# Side-chain replacements in a minibinder for an MmcQ-like protein

The target was an MmcQ-like protein from Flavobacteriia.

Target sequence: MNRDQVIHFCENLPHAEATFPFDEHTLVFKIAGKMFALLPLEKDPQMGLKFPPDLLEALRDEHPAIFHGAYMNPTHWGGVYLDGTAASGELQTWIKTSYNLVVAKLPRAQRTQYPLLP

Starting binder sequence: GIEEFIKKEKSLFKKEAKAKKVDKKEVEDVFLGLIQAAADYEDSPEIEIYERAKELIDEAVEILKSS

All structures and effects on binding were computed rather than measured, and may be mistaken.

## E26→D + G33→D + L56→F + E59→K

The first mutant altered four binder residues around target Y71. In helix 2, E26 hydrogen-bonded to it and G33 grazed it; in helix 3, L56 and E59 lay against it, E59 adding a hydrogen bond.

The prediction was essentially unchanged, and the starting sequence remained the working design. D26 kept its bond, D33 bonded to the backbone of target A70, Y71 and M72, and F56 met target M72, while K59 lost contact. Gains and losses may have cancelled.

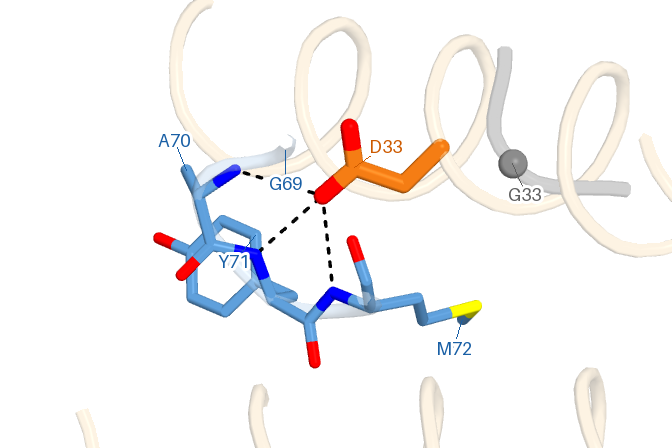
G33→D beside target G69, A70, Y71 and M72, with the old side chain gray, the new one orange and target residues blue. Dashes in these pictures mark polar contacts in a single prediction; only those that persist from model to model count as bonds in the text.

## E3→V + K7→L + E59→L

Three charged residues became hydrophobic. In helix 1, E3 and K7 had rested on target F22, and E3 formed a salt bridge with target K30; E59 had bonded to target Y71.

The calculation disfavored this mutant. It yielded no reliable binding geometry, so the removal of polar pairings was only a possible cause.

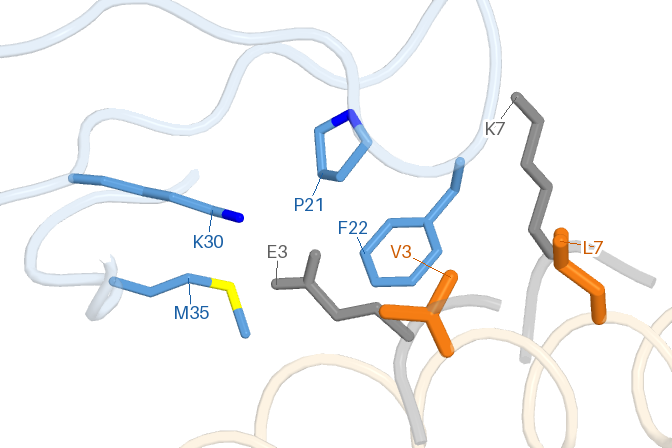
E3→V + K7→L near target P21, F22 and K30.

## I6→V + V30→F + Q36→I + D40→P

Binder I6 had touched target F22, and V30 target Y71. Further along helix 2, Q36 lay against target L38, M72 and W77, while D40 hydrogen-bonded to target N73 and W77.

The mutant came out behind in the prediction and could not be placed with confidence. Proline cannot reproduce the carboxylate's bonds and may also have distorted the helix.

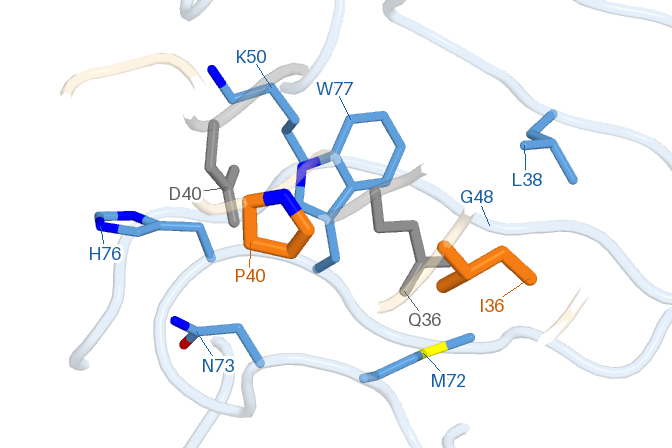
Q36→I + D40→P with target L38, M72, N73 and W77.

## L34→V + Q36→Y + A53→I

Of these residues only Q36 had engaged the target, at L38, M72 and W77. Neither binder L34 in helix 2 nor A53 in helix 3 made lasting contact.

The modelled interface improved, and this mutant became the working design. Y36 kept glutamine's partners and added target M35 and G48, although binder R52 lost its bond to the backbone of target Y71. The aromatic ring probably filled this largely nonpolar patch better, but V34 and I53, still out of contact, could have contributed indirectly.

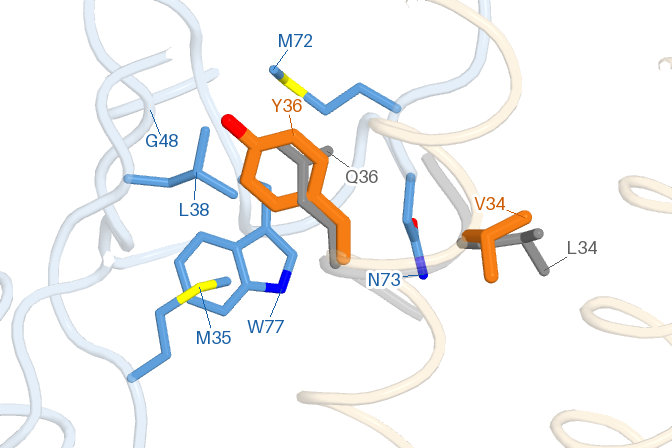
Q36→Y + L34→V with target M35, L38, G48, M72 and W77.

## E3→D + K7→E + I53→L

In the working design, E3 touched target P21 and F22 and paired with target K30. K7 also met target F22, while I53 lay outside the interface.

These replacements were predicted to destabilize the complex. None of the new residues held a contact, and binder I6 and K10 let go of target F22 and D23, respectively. Aspartate's shorter reach and the charge reversal at position 7 may have loosened helix 1 from the target.

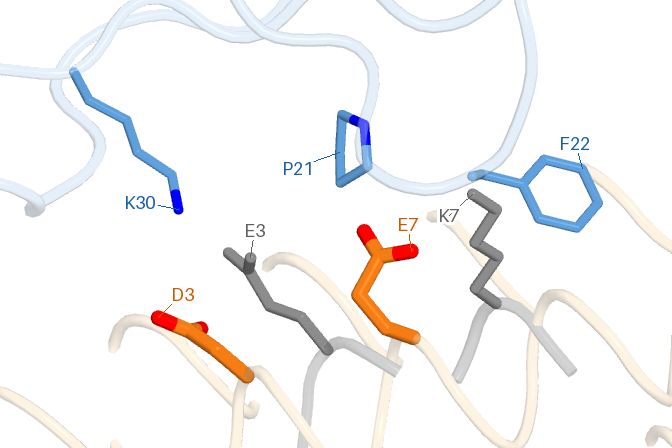
E3→D + K7→E near target P21, F22 and K30.

## I6→F + V30→T + I63→L

Binder I6 and V30 had supplied aliphatic surfaces to target F22 and Y71, respectively; I63 in helix 3 had no regular partner.

The modelled interface deteriorated. F6 reached target F22 and D23, but T30 lost contact and binder K14 lost its salt bridge to target D23. Polar threonine was plausibly a poorer neighbor for the tyrosine ring, and phenylalanine may have crowded the aspartate.

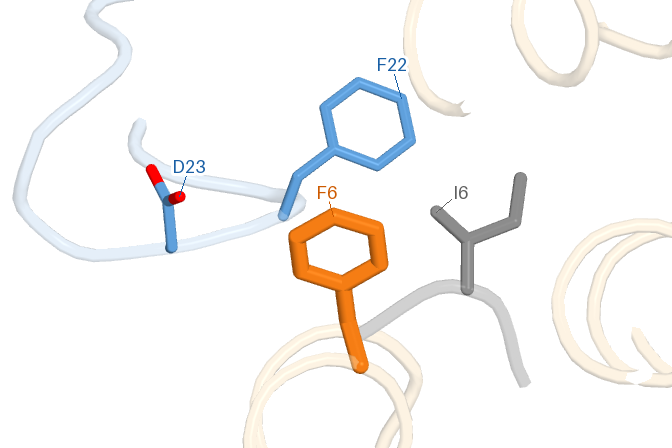
I6→F beside target F22 and D23.

## I6→L + K7→E + D29→E + I63→L

Binder I6 and K7 had leaned on target F22, and I63 made no contact. D29 in helix 2 both paired with target K43 and touched target Y71.

The combination was predicted to be harmful. E29 kept the salt bridge but left the tyrosine. L6 stayed on target F22, whereas E7 and the unchanged E3 did not, and E3 also lost target K30. Weakening at either site could have been responsible.

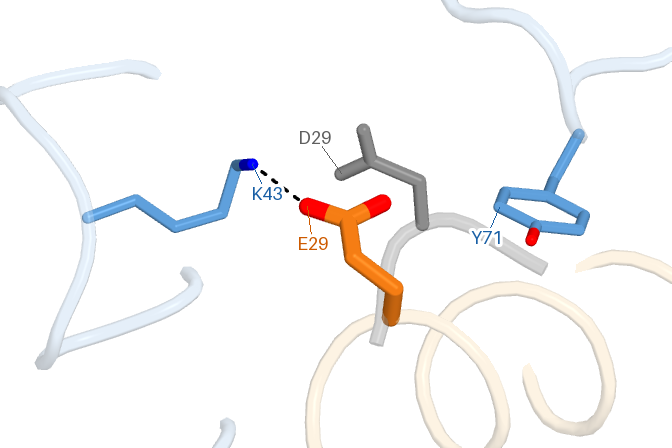
D29→E with target K43 and Y71.

## K7→E + K10→I + Y36→M + E55→K

In helix 1, K7 had touched target F22, while K10 paired with target D23 and hydrogen-bonded to target T26. Y36 occupied the nonpolar patch; E55 in helix 3 had no partner.

The prediction put this mutant behind the working design. M36 retained all of tyrosine's neighbors, I10 exchanged its polar partners for target F22, and E7 only brushed target P21. Lost helix 1 contacts may have mattered, as may the exchange of a rigid ring for a flexible chain.

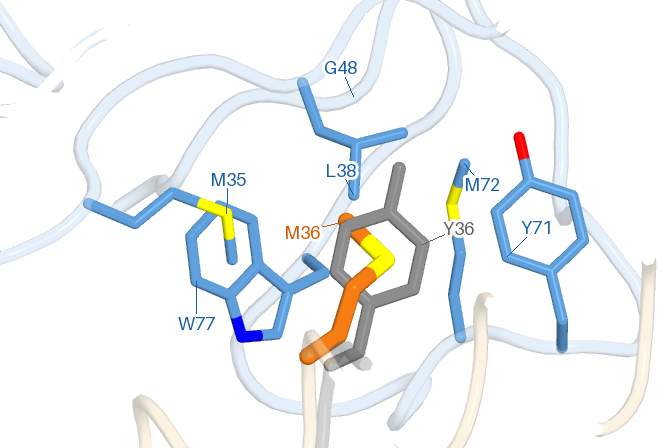
Y36→M among target M35, L38, G48, M72 and W77.

## E26→R + V30→E

Both helix 2 residues had engaged target Y71, E26 through a hydrogen bond and V30 through nonpolar contact.

The pair was disfavored by the calculation. Neither new side chain held on to the target, and a new bond from Y36 to the backbone of target G48 apparently did not compensate. As with threonine, a polar residue at position 30 seemed ill suited to the ring.

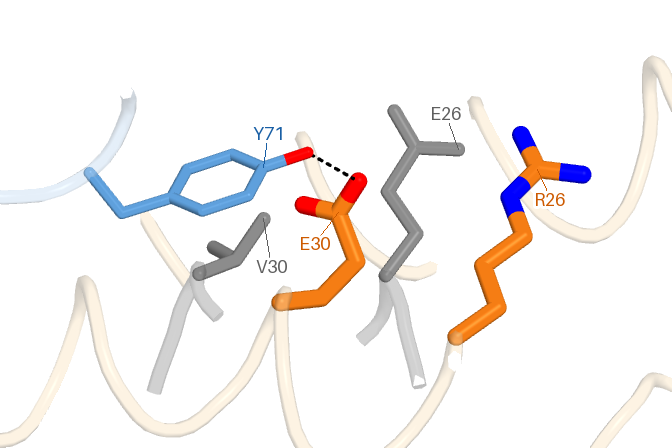
V30→E + E26→R near target Y71.

## K10→F + E42→Y

Binder K10 had interacted with target D23 and T26. Binder E42, late in helix 2, had bonded through its backbone to target K34.

The replacements were predicted to be harmless but brought no advantage, and were not kept. F10 settled against target F22; Y42 preserved the backbone bond and met target M35, which binder Y36 lost. New nonpolar contact may have offset the missing salt bridge.

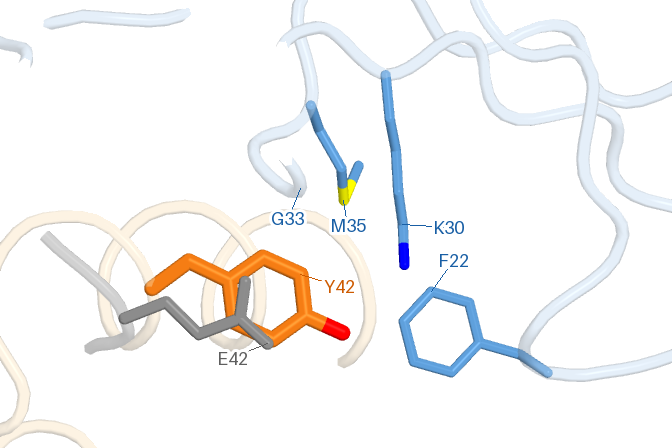
Binder E42→Y with target F22, K30 and M35.

## E3→L + D40→H

Two binder carboxylates were removed: E3, the partner of target K30, and D40, which accepted hydrogen bonds from target N73 and W77.

This mutant came out far behind in the prediction. No dependable arrangement of the complex emerged, so it could only be inferred that losing polar anchors on two helices at once was costly.

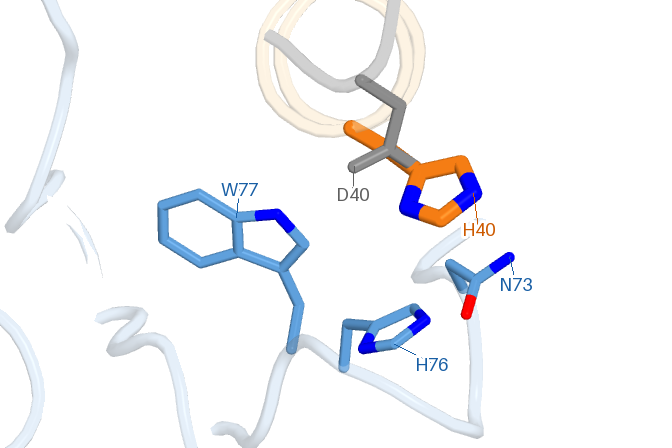
D40→H near target N73, H76 and W77.

## K8→E + K14→M

Both lysines belonged to binder helix 1. K8 had no lasting target contact, whereas K14 formed a salt bridge with target D23.

The calculation strongly favored this mutant, which became the working design. Neither E8 nor M14 engaged the target, and K10 lost its bond to target T26 and some contact with target D23. The contacts did not explain the gain; an effect on the binder's own helix or charge balance was possible.

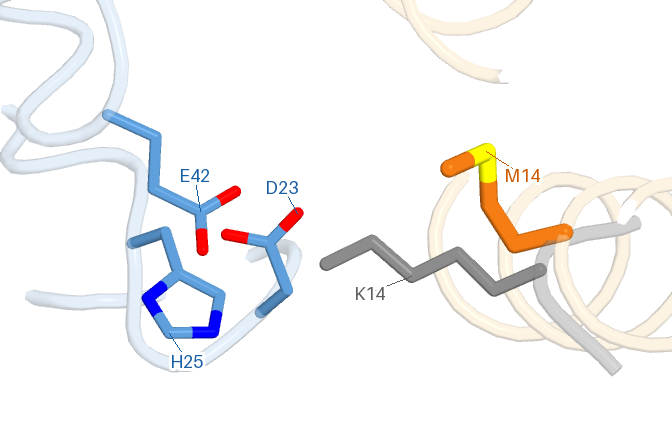
K14→M with target D23, H25 and E42.

## K25→N + E26→L + I47→P + K65→R

Early in helix 2, K25 had skimmed target K43, while E26 touched and hydrogen-bonded to target Y71. I47 and K65 in helix 3 lay outside the interface.

The mutant came out ahead in the prediction and was carried forward. None of the new residues made steady contact, but binder K24 gained a salt bridge to target E42, and hydrogen bonds formed from K10 to target T26 and from E59 to target Y71. The benefit was perhaps indirect, through small adjustments of the helices.

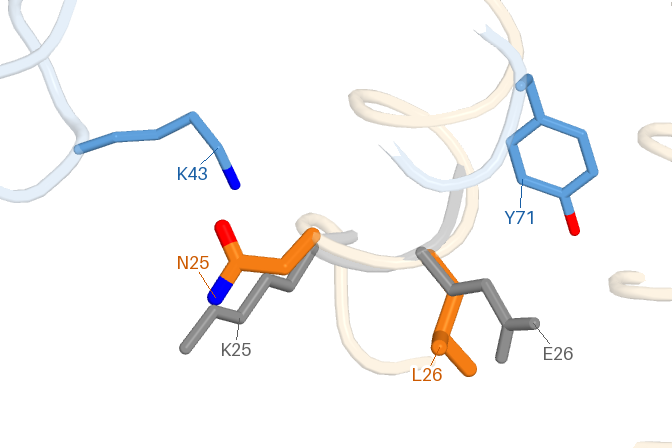
E26→L + K25→N near target K43 and Y71.

## M14→K + K20→E + L32→F + Y36→L

M14 and K20 in helix 1 had no target partners. In helix 2, L32 touched target L38 and K43, and Y36 spanned the nonpolar patch.

The modelled interface deteriorated sharply. K14 regained target D23 and F32 extended to target P40, M47, G48 and F67, but L36 kept only target L38 and W77, and D40 lost target N73. Bulk at position 32 apparently could not substitute for the ring at 36, though restoring K14 may also have cost something.

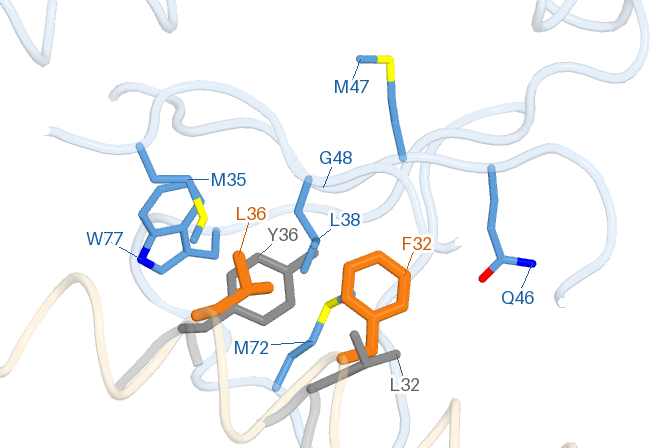
L32→F + Y36→L among target M35, L38, M47, G48, M72 and W77.

## I6→T + G33→A + Y36→V

Binder I6 had rested on target F22, G33 had grazed target Y71, and Y36 had filled the patch beside target W77.

Together the replacements were predicted to be harmful. T6 kept its partner and A33 gained a backbone-to-backbone hydrogen bond with target Y71, but V36 reached only target M72 and W77. Valine was probably too small to cover the patch.

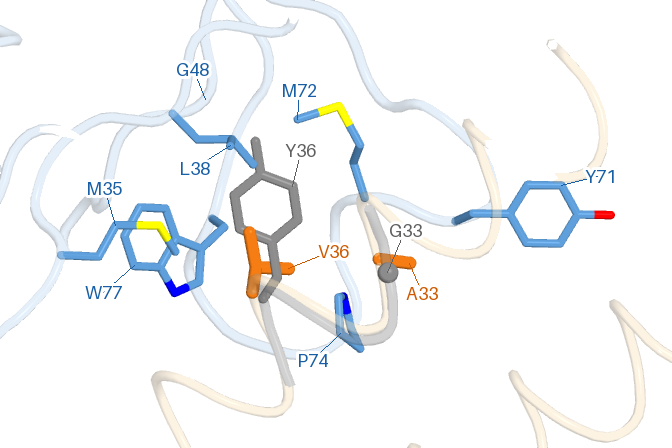
Y36→V + G33→A with target M35, L38, Y71, M72 and W77.

## E3→A + Y36→F

This mutant removed the carboxylate of E3, which paired with target K30, and the hydroxyl of Y36, whose ring lay in the nonpolar patch.

It was predicted to destabilize the complex greatly. F36 kept all of tyrosine's neighbors, whereas A3 lost the salt bridge and scarcely reached target P21 and F22; binder A39 also left target W77. The contacts pointed toward position 3, without excluding a role for the hydroxyl.

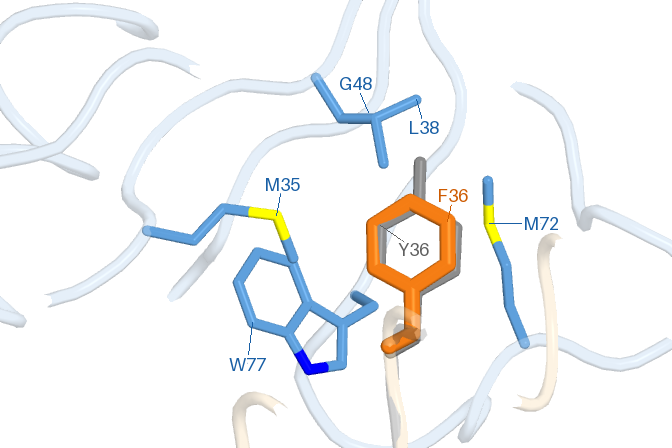
Y36→F among target M35, L38, G48, M72 and W77.

## E3→Y + I35→V + Y36→V + D40→Y

Binder E3 had paired with target K30, and I35 had touched target F22, M35 and L38. Y36 covered the patch next to the bonds from D40 to target N73 and W77.

The calculation strongly disfavored the mutant. The binder shifted, with Y40 taking over much of the patch, V36 moving to target L38 and Y71, and V35 to target F22 and T26. Y3 made no salt bridge. The added rings seemingly could not replace the polar interactions that had positioned the helices.

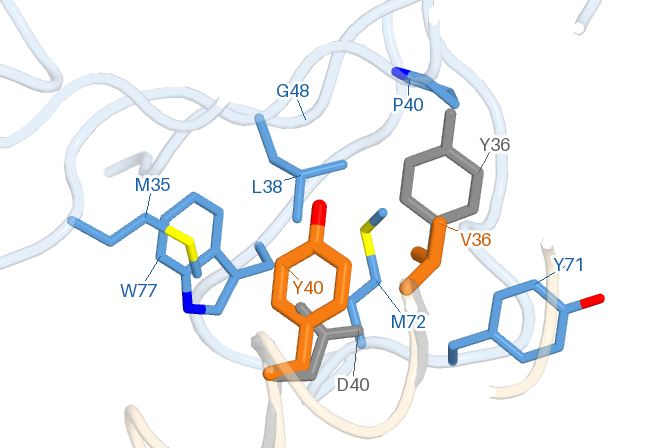
D40→Y + Y36→V with target M35, L38, Y71, M72 and W77, the old binder superimposed on the new pose.

## K10→M + D29→S + D40→E

Binder K10 had engaged target D23 and T26, D29 target K43 and Y71, and D40 target N73 and W77.

This mutant fell far behind in the prediction, and the binder again moved. M10 met target F22, S29 kept only a hydrogen bond to target K43, and E40 turned to the target loop at P74, T75 and H76. Length, and not just charge, may have mattered at position 40, although two salt bridges had also disappeared.

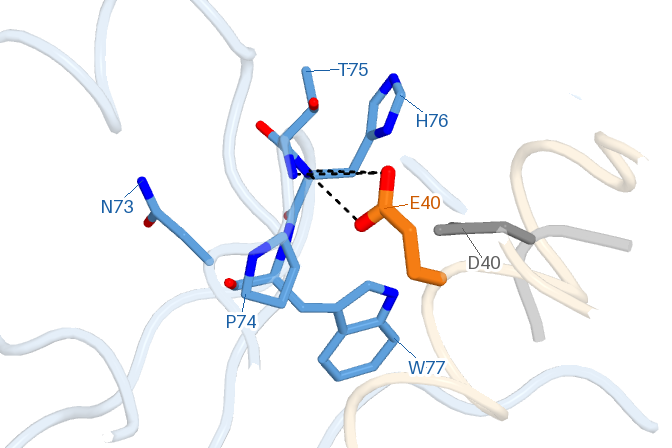
D40→E beside target N73, P74, T75, H76 and W77.

## D29→I + I63→W

Binder D29 had paired with target K43 and lain against target Y71, which I63 only brushed.

The pair was predicted to be very harmful. I29 hardly reached either partner, W63 made no lasting contact, and binder K24 lost target E42. Removing the charge facing target K43 was a likely cause, though bulky tryptophan could also have disturbed the helical bundle.

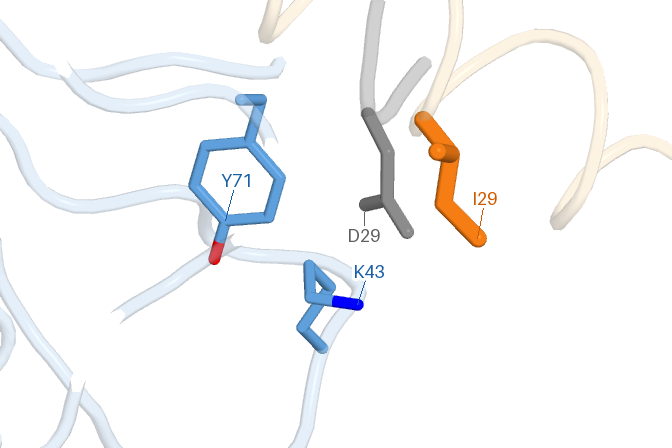
D29→I near target K43 and Y71.

## What the predictions favored

The best design combined L34→V + Q36→Y + A53→I, then K8→E + K14→M, then K25→N + E26→L + I47→P + K65→R. It came out far ahead of the start in the prediction, with a confidently modelled interface.

Final binder sequence: GIEEFIKEEKSLFMKEAKAKKVDKNLVEDVFLGVIYAAADYEDSPEPEIYERIKELIDEAVEILRSS

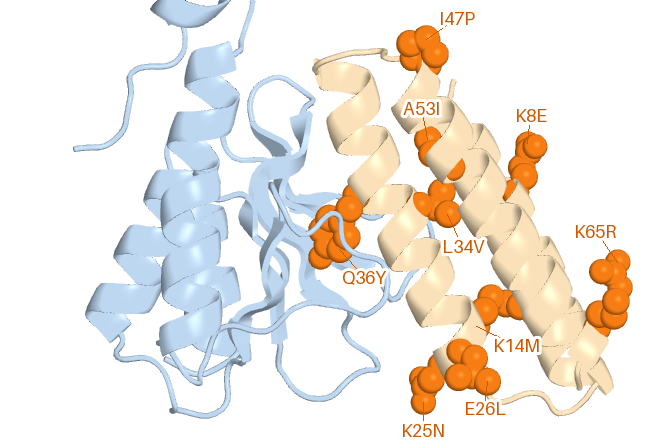
The final complex, with the target pale blue, the binder pale orange and side chains that differ from the start as orange spheres.

Because replacements always came in groups, preferences at single positions remained inferences. At the center, the predictions favored tyrosine at binder position 36, covering target M35, L38, G48, M72 and W77, flanked by nonpolar binder L32, I35 and A39. Two target rings were also covered: F22 by binder E3, I6, K7 and I35, and Y71 by binder D29, V30, L56 and E59.

Around this center they favored carboxylates of particular lengths: E3 for target K30, D29 for target K43, and D40 for target N73 and W77. Every mutant altering one of these fell behind, even when the charge was conserved. Further salt bridges joined binder D43 to target K34 and K50, K24 to target E42, and K10 to target D23, though the last was dispensable in one mutant.

The calculations argued against smaller side chains at position 36, polar ones at 30 and glutamate at 7, and no mutant replacing I6 was favored. Extra contacts alone did not ensure a predicted gain, and two of the favored mutants introduced only residues that made no steady contact with the target.